# Tuning a helical minibinder against a bacterial diguanylate cyclase

The target is a bacterial diguanylate cyclase, an enzyme that makes the messenger cyclic di-GMP; the sequence may cover just one domain.

Target sequence: MLKQESITDGLTGLRNRRYFDQRISEEVALSRRYKLPLTLMLVDVDHFKKINDTYGHTVGDEVLKKLSQIILSVVRDSDIVARYGGEEIVIITPNTTKEDAGILAERLREKVEQTKVATIATTQEVVQVTISIGVCALSAVITDQEALLEESDQALYLAKKYGRNRVVISNW

Starting binder, 63 residues: GLSTLEQFEAILEAYEIELDRLLELYAENGGDPKYQRQFKALFKQYNKVYYAKRAYEAREAAQ

Computed backbone of the complex, before any changes:
Amino acid sequence: MLKQESITDGLTGLRNRRYFDQRISEEVALSRRYKLPLTLMLVDVDHFKKINDTYGHTVGDEVLKKLSQIILSVVRDSDIVARYGGEEIVIITPNTTKEDAGILAERLREKVEQTKVATIATTQEVVQVTISIGVCALSAVITDQEALLEESDQALYLAKKYGRNRVVISNW
Amino acid sequence: GLSTLEQFEAILEAYEIELDRLLELYAENGGDPKYQRQFKALFKQYNKVYYAKRAYEAREAAQ
Repeated sequence: MLKQESITDGLTGLRNRRYFDQRISEEVALSRRYKLPLTLMLVDVDHFKKINDTYGHTVGDEVLKKLSQIILSVVRDSDIVARYGGEEIVIITPNTTKEDAGILAERLREKVEQTKVATIATTQEVVQVTISIGVCALSAVITDQEALLEESDQALYLAKKYGRNRVVISNW
Repeated sequence: GLSTLEQFEAILEAYEIELDRLLELYAENGGDPKYQRQFKALFKQYNKVYYAKRAYEAREAAQ
């Protein structure tokens, strides 16, 4: 029997990695069958290790929960949001071009930058973070979920290398 | 000595140095596609190690 824990991340309430792996395969198949645009966004919290090292893992958990709330407030109901790893969140955007996903990603990046994601109870210090985002759309050359994820990973890596707090859209 | 996690981190750091060097070469040589190809090939290896580290971390958290 399927339980909520089998598809949901217990900390954030987002879908988990298992759900994402199944769903992205389905969305790629639908996109290719009906010739609909499909874009993947891979989100990572900038300097997350430093946040945990400085404020402790409870604050890091608060940051992830708040980030998840911000993402859900920005995306459409048809978008799929999952926790992919410790501080990585992945967003499947069906019926969305690379250009439109880039606009959405930039809106998300800006909202995170402007939002207080935690407050330290003992010091009242406000915690603010930024995110880096790698974006890749399905295309004639990026044709399956493995390629889509790999190119999103490369775009995210470049976002971090070019200074973090930015969106990079794959065009390699 | 280095823990398993520290060994992963050292390997990933070594990859990152080479990936950065390839990005510099790409920029310095007018975007010559050979450096793009080398970067993509090396990134595939980097990514395999990255996800192996994540799998290790997941196993340790489950214990």

The site centers on a target helix bearing E150, E151, D153, Q154, Y157, L158 and K161. It is flanked by the terminal W172 on one side and by Y84, G85 and E88 on the other. The binder meets it with two helices.

Structures and effects on binding are plausible estimates from computational prediction, and none has been measured. Each mutant is made from the baseline, the best design so far, and compared with it. Substitutions are always in the binder, and their contact partners are in the target.

## 1. F39L

Binder F39, in helix 2, rests against target Y157 and W172. With leucine there, predicted affinity falls sharply, and the substitution is dropped. The mutant cannot be placed reliably on the target. A smaller, branched side chain probably cannot replace the broad ring between these aromatic partners.

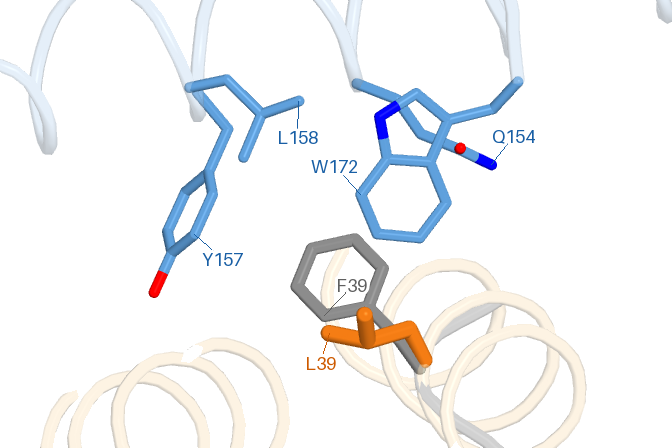
F39L overlaid on the earlier pose near target Y157 and W172, with the old side chain gray, the new one orange and target residues blue. Dashes in these pictures mark polar contacts in a single prediction; some don't hold up in repeat predictions, and the text doesn't count them.

## 2. Y51R

Binder Y51, further along helix 2, touches target Y84 and D153 and hydrogen-bonds to the latter. The mutant is far superior by the score and becomes the baseline. R51 keeps the Y84 contact and forms salt bridges with E88 and D153. Nearby, binder R54 leaves target G85 and gains a salt bridge with E87. A long cation likely suits this acidic pocket better than a neutral ring.

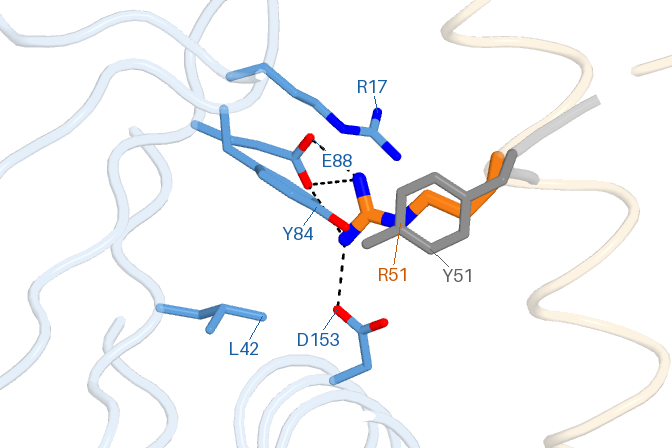
Y51R with target Y84, E88 and D153.

## 3. Q36S/K40E/R54Y

In helix 2, binder Q36 and K40 lie against target W172; K40 also pairs with E151, and R54 with E87. The combination is expected to reduce affinity greatly and is discarded. No dependable pose emerges. Reversing one positive charge and removing another beside target glutamates is a plausible cause, although the substitutions cannot be separated.

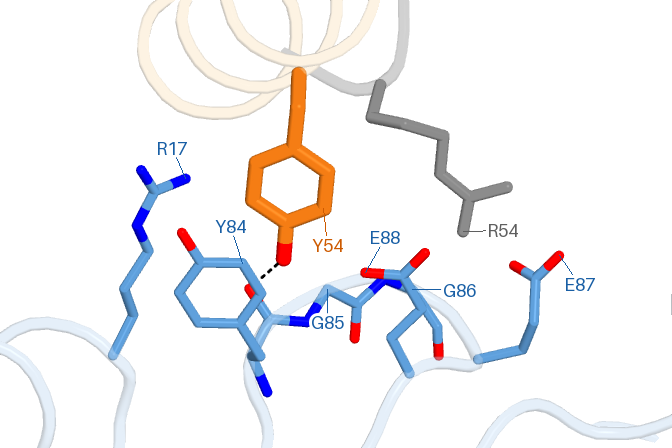
R54Y with target Y84, E87 and E88.

## 4. L19I/Q36E/R51A

Binder L19, in helix 1, contacts target Y157, and Q36 contacts W172. R51 touches Y84 and bridges E88 and D153. Predicted affinity falls steeply, so the baseline stands. The binding geometry becomes uncertain. Alanine cannot make the arginine's salt bridges, but the altered branching at 19 or the new acid at 36 may also contribute.

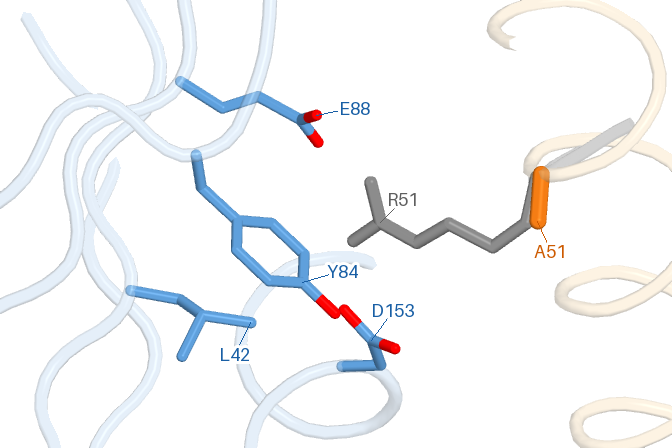
R51A overlaid on the earlier pose near target Y84, E88 and D153.

## 5. K40R/F43L/Y50R

Binder K40 engages target E151 and W172, F43 spreads over E150, D153, Q154 and Y157, and Y50 hydrogen-bonds to E88. By the score, this mutant is far inferior and is not kept.

The pose shifts. R40 retains only W172, and L43 only Q154 and Y157. R50 pairs with E88 and D153 but approaches the positive target K160. Binder F39 loses W172, N47 its hydrogen bond to D153, and R51 its Y84 contact, while R54 reaches Y84. Shrinking the central ring may unseat the helix, though no substitution is isolated here.

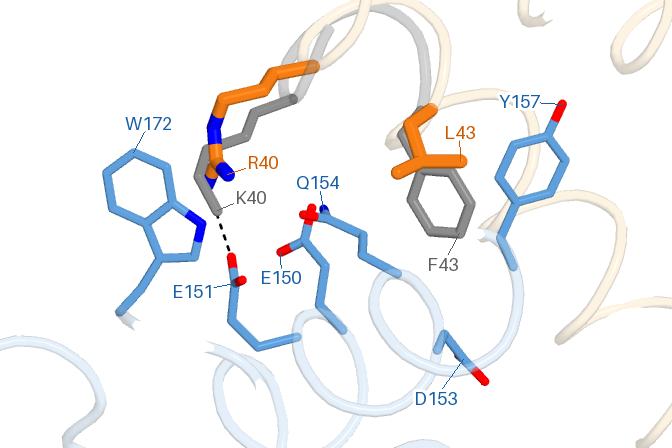
F43L and K40R with target E151, Q154, Y157 and W172.

## 6. N47H/Y50R

Binder N47 touches and hydrogen-bonds to target D153. One turn along, Y50 hydrogen-bonds to E88. Predicted affinity rises, and both substitutions enter the baseline.

H47 keeps the D153 bond and extends onto L149 and E150. R50 bridges E88 and D153, while binder R51 gives up those partners and Y84. Elsewhere, binder E16 gains a backbone hydrogen bond with target Y157, L23 reaches K161, and K44 pairs with E150. Wider packing and a well-placed charge may share the credit. Y50R's presence here suggests it was not the main problem in mutant 5.

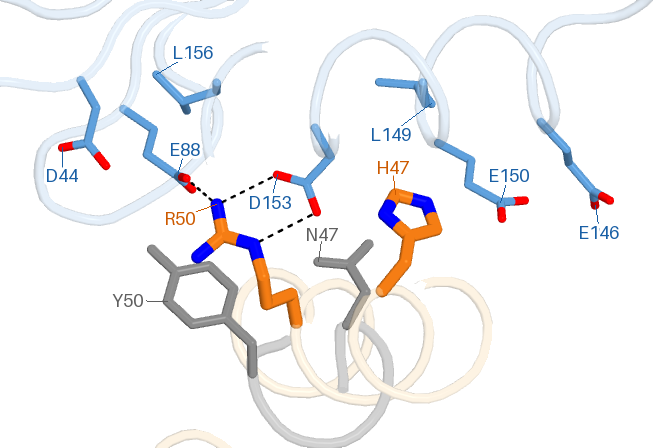
N47H and Y50R with target E88, L149, E150 and D153.

## 7. F43N/A55L

Binder F43 covers target D153, Q154 and Y157, whereas A55, late in helix 2, only grazes R17. A large fall in predicted affinity rules this pair out. No convincing complex is modelled. Replacing a central hydrophobic ring with a small polar amide seems the likelier cause, but added bulk at 55 is not tested alone.

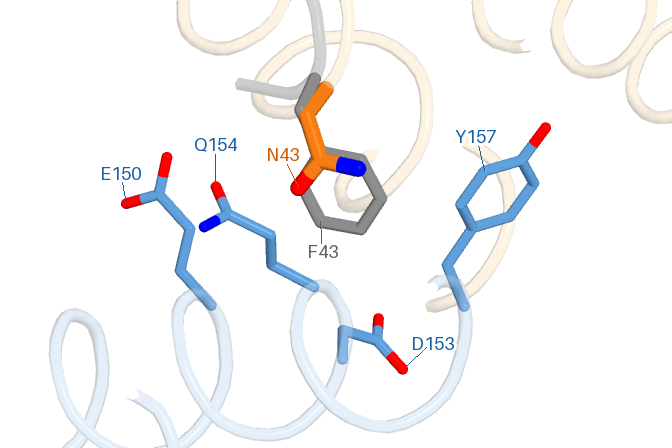
F43N with target D153, Q154 and Y157.

## 8. K40R

Binder K40 now forms a salt bridge with target E151, hydrogen-bonds to Q154 and the W172 backbone, and lies along W172. Predicted affinity is essentially unchanged, and lysine stays. R40 preserves all but the Q154 bond. Either long, positive side chain appears to serve, so K40R alone is unlikely to explain mutant 5.

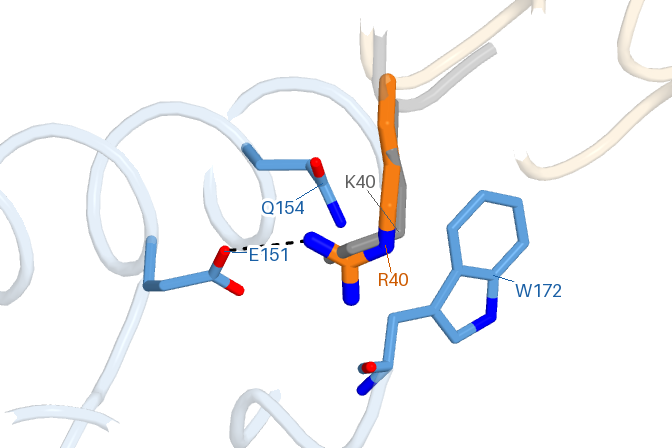
K40R with target E151, Q154 and W172.

## 9. G1M

Binder G1, in the N-terminal loop, has no persistent target contact. The mutant is comparable by the score and is not adopted. M1 also stays clear of the target. Distant binder E57 picks up target G85, with no evident benefit.

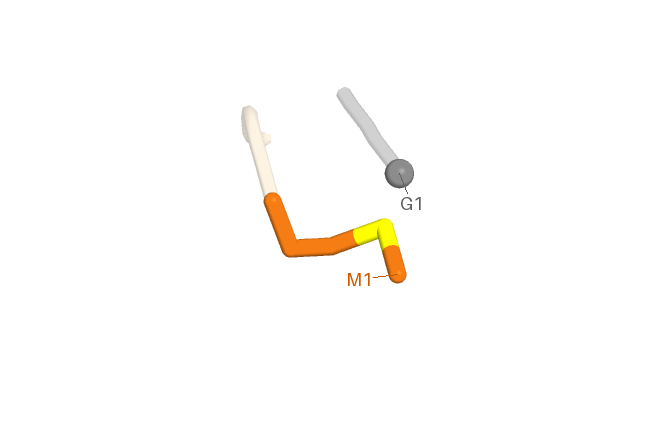
G1M, with no target residue close enough to draw.

## 10. S3T

Binder S3 sits in the same loop, away from the interface. Threonine is expected to leave affinity about where it was, and the baseline holds. T3 finds no lasting partner, so its extra methyl group presumably has nothing to act on.

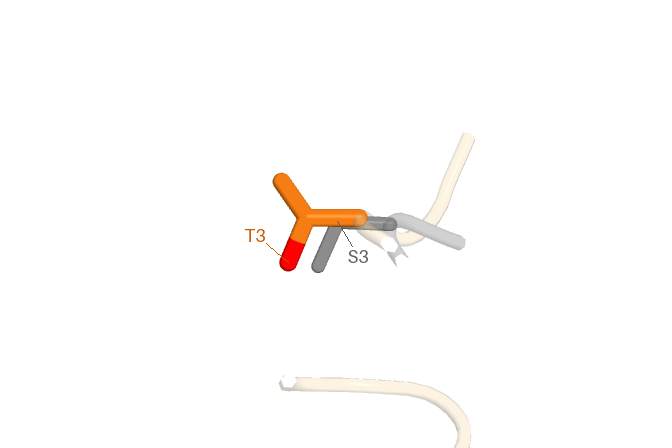
S3T, with no target residue within drawing range.

## 11. Q36K/R50Y

Binder Q36 touches target W172, and R50 forms salt bridges with E88 and D153. This mutant is inferior by the score and is set aside. K36 still touches W172, while Y50 contacts and hydrogen-bonds to E88. Binder R51 regains Y84 and E88 and reaches L149, but R54 loses its salt bridge to D153. Weaker charge pairing around D153 could explain the decline, though Q36K may play a part.

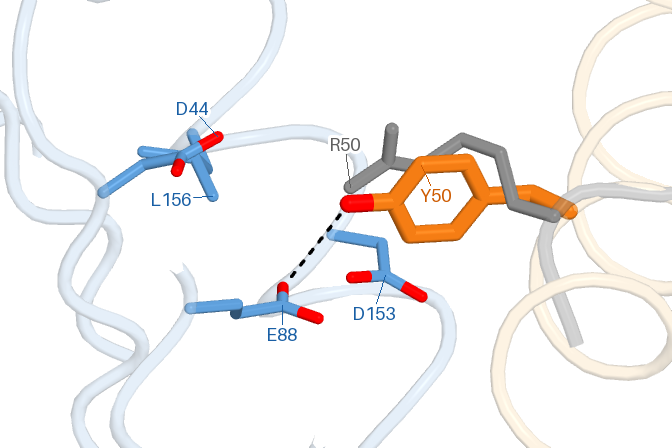
R50Y with target D44, E88 and D153.

## 12. Q36I/F43I

Binder Q36 leans on target W172, and F43 on D153, Q154 and Y157. Introducing the isoleucines is expected to reduce affinity severely, and neither is retained. I36 loses steady contact, I43 no longer reaches D153, and binder L23 parts from L158, K161 and W172. As with leucine at 43, hydrophobicity alone may not replace the ring's shape, although both mutants carry other substitutions.

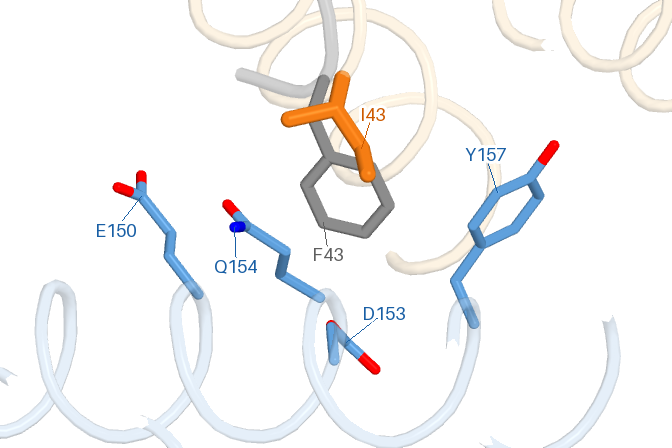
F43I with target D153, Q154 and Y157.

## 13. K40L/R50Y/R54K

Binder K40 links target E151, Q154 and W172, and R50 bridges E88 and D153. R54 pairs with those same acids, touches Y84 and has a backbone hydrogen bond with R17. Predicted affinity falls a long way, leaving the baseline in place.

L40 keeps only its packing against W172, which binder Y26 no longer touches. Y50 contacts E88 and D153 and hydrogen-bonds to D44 and E88. K54 lies against Y84 and E88 and pairs with E87, while binder R51 recovers Y84, E88 and D153. Losing the polar network at 40 may compound the loss of charge at 50.

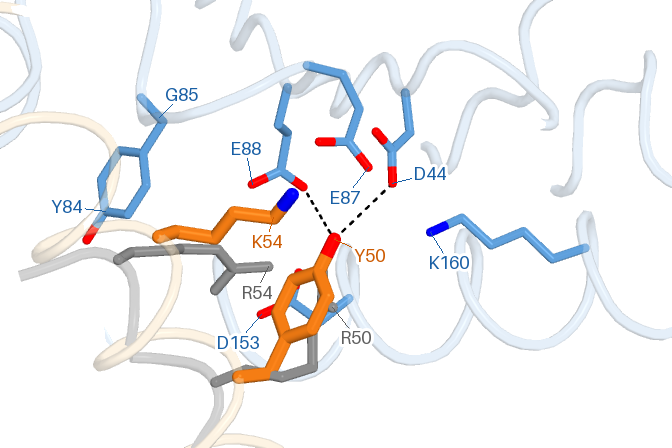
R54K and R50Y with target D44, Y84, E87, E88 and D153.

## 14. A10R/K40R/Q45P

Binder A10 in helix 1 and Q45 in helix 2 lack steady partners, while K40 holds target E151, Q154 and W172. The mutant is roughly level by the score and is not carried forward. R10 and P45 stay off the interface. R40 keeps the same partners, minus the W172 backbone bond, and binder L23 adds target Y157. Proline usually disrupts helices, so its apparent tolerance deserves caution.

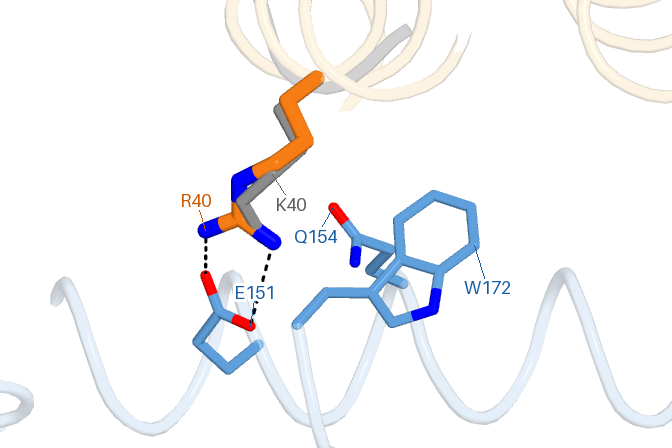
K40R with target E151, Q154 and W172.

## 15. L23T/K40A

Binder L23, in helix 1, nestles among target L158, K161 and W172; K40 meets W172 from helix 2 and bonds to E151 and Q154. Shortening both is expected to reduce affinity substantially, and the mutant is rejected. T23 just brushes K161, A40 has no steady contact, and binder Y26 loses W172. Both helices seem to loosen their grip on this tryptophan, with each substitution's share unknown.

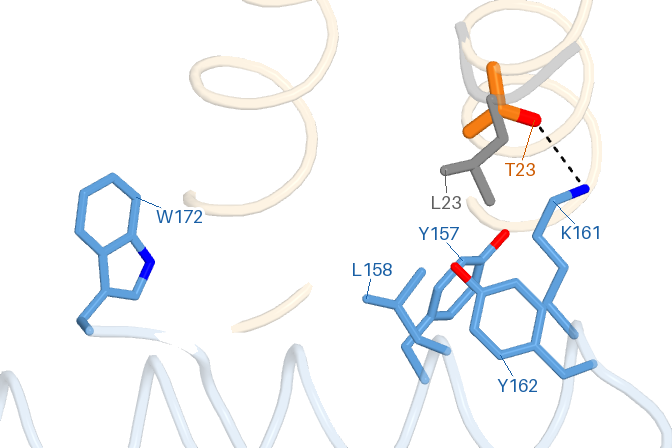
L23T with target L158, K161 and W172.

## 16. A10R

Binder A10 makes no regular contact with the target. Predicted affinity hardly moves, so alanine remains. R10 finds no partner either, although binder R54 and E57 now touch target G85. Extra positive charge seems of little use without an acid in reach.

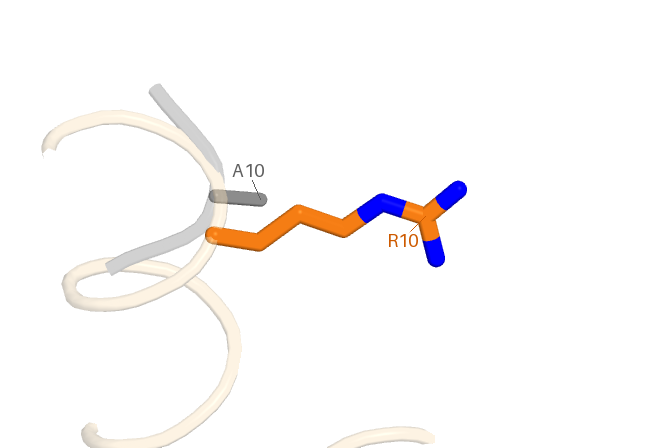
A10R, with no target residue near enough to show.

## 17. Q7R/A27E/K40R

Binder Q7 and A27, both in helix 1, have no stable partners, while K40 engages target E151, Q154 and W172. By the score the mutant is about equal to the baseline, which is retained. R7 stays free, and R40 reproduces the lysine's contacts. E27 touches and hydrogen-bonds to target Y162, but a peripheral bond may gain little over contact with water.

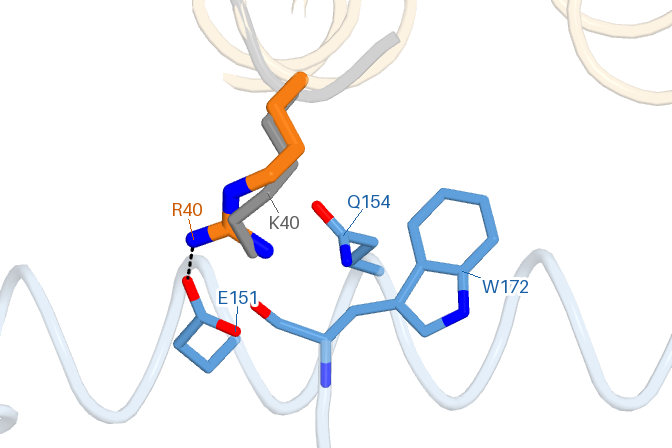
K40R with target E151, Q154 and W172.

## 18. Y15F/Q45P/R54K

Binder Y15 in helix 1 and Q45 in helix 2 sit off the interface. R54 contacts target R17 and Y84 and bridges E88 and D153. Together the substitutions are expected to enhance affinity, and all join the baseline.

F15 and P45 make no steady target contact. K54 lies against Y84, G85 and E88 and pairs with E87, while binder R51 gains Y84, L149 and a salt bridge with E88. The cations may now be better distributed among the acids. R54K also appears in mutant 13, so any benefit likely depends on context, and the contacts cannot show what F15 or P45 contributes.

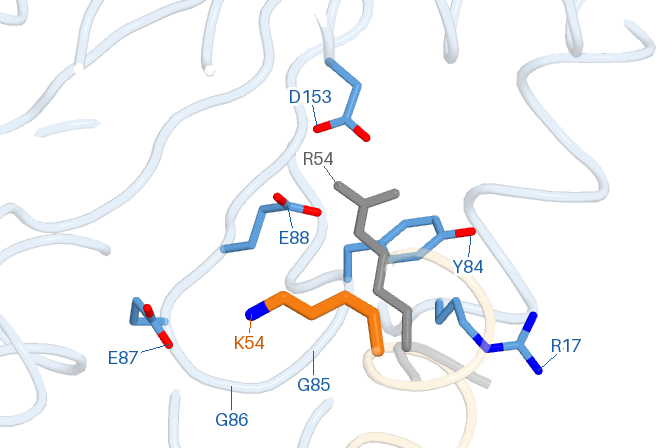
R54K with target Y84, G85, E87 and E88.

## What the predictions favor for this target

Mutant 18 is the best design, carrying Y15F/Q45P/N47H/Y50R/Y51R/R54K. It is far superior to the start by the score, and its interface is predicted with confidence.

Final binder: GLSTLEQFEAILEAFEIELDRLLELYAENGGDPKYQRQFKALFKPYHKVRRAKKAYEAREAAQ

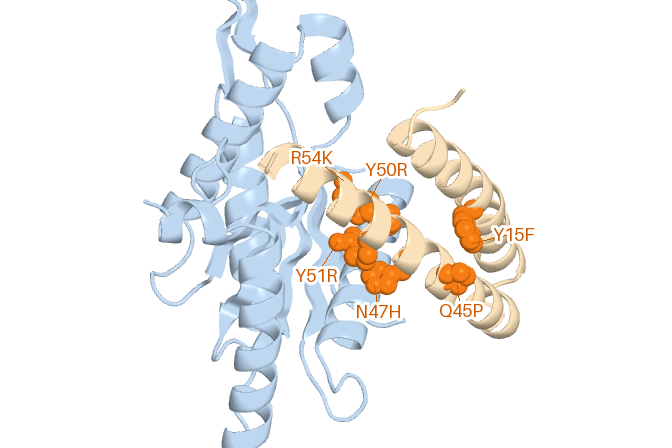
The final complex, with the target pale blue, the binder pale orange and side chains that differ from the start as orange spheres.

The predictions favor a hydrophobic core around target Y157, L158 and W172, supplied by binder L19, L23, Y26, F39, F43 and Y46. The case for phenylalanine is direct at 39 and rests on combined substitutions at 43. At the rim, binder D20 pairs with target K161 and K44 with E150. Q36 touches W172, though it is never varied alone.

Target E151, Q154 and W172 suit a long cation at binder position 40, either lysine or arginine. The acidic patch of E87, E88 and D153 favors binder R50, R51 and K54, with H47 covering L149 and E150 and bonding to D153. Of these substitutions, only Y51R is shown to raise predicted affinity on its own.

The predictions argue against shrinking the core side chains, neutralizing or reversing the charge at 40, and removing cations from the acidic patch. Substitutions at binder positions 1, 3 and 10 offer little, and P45 is no general endorsement of proline in a helix.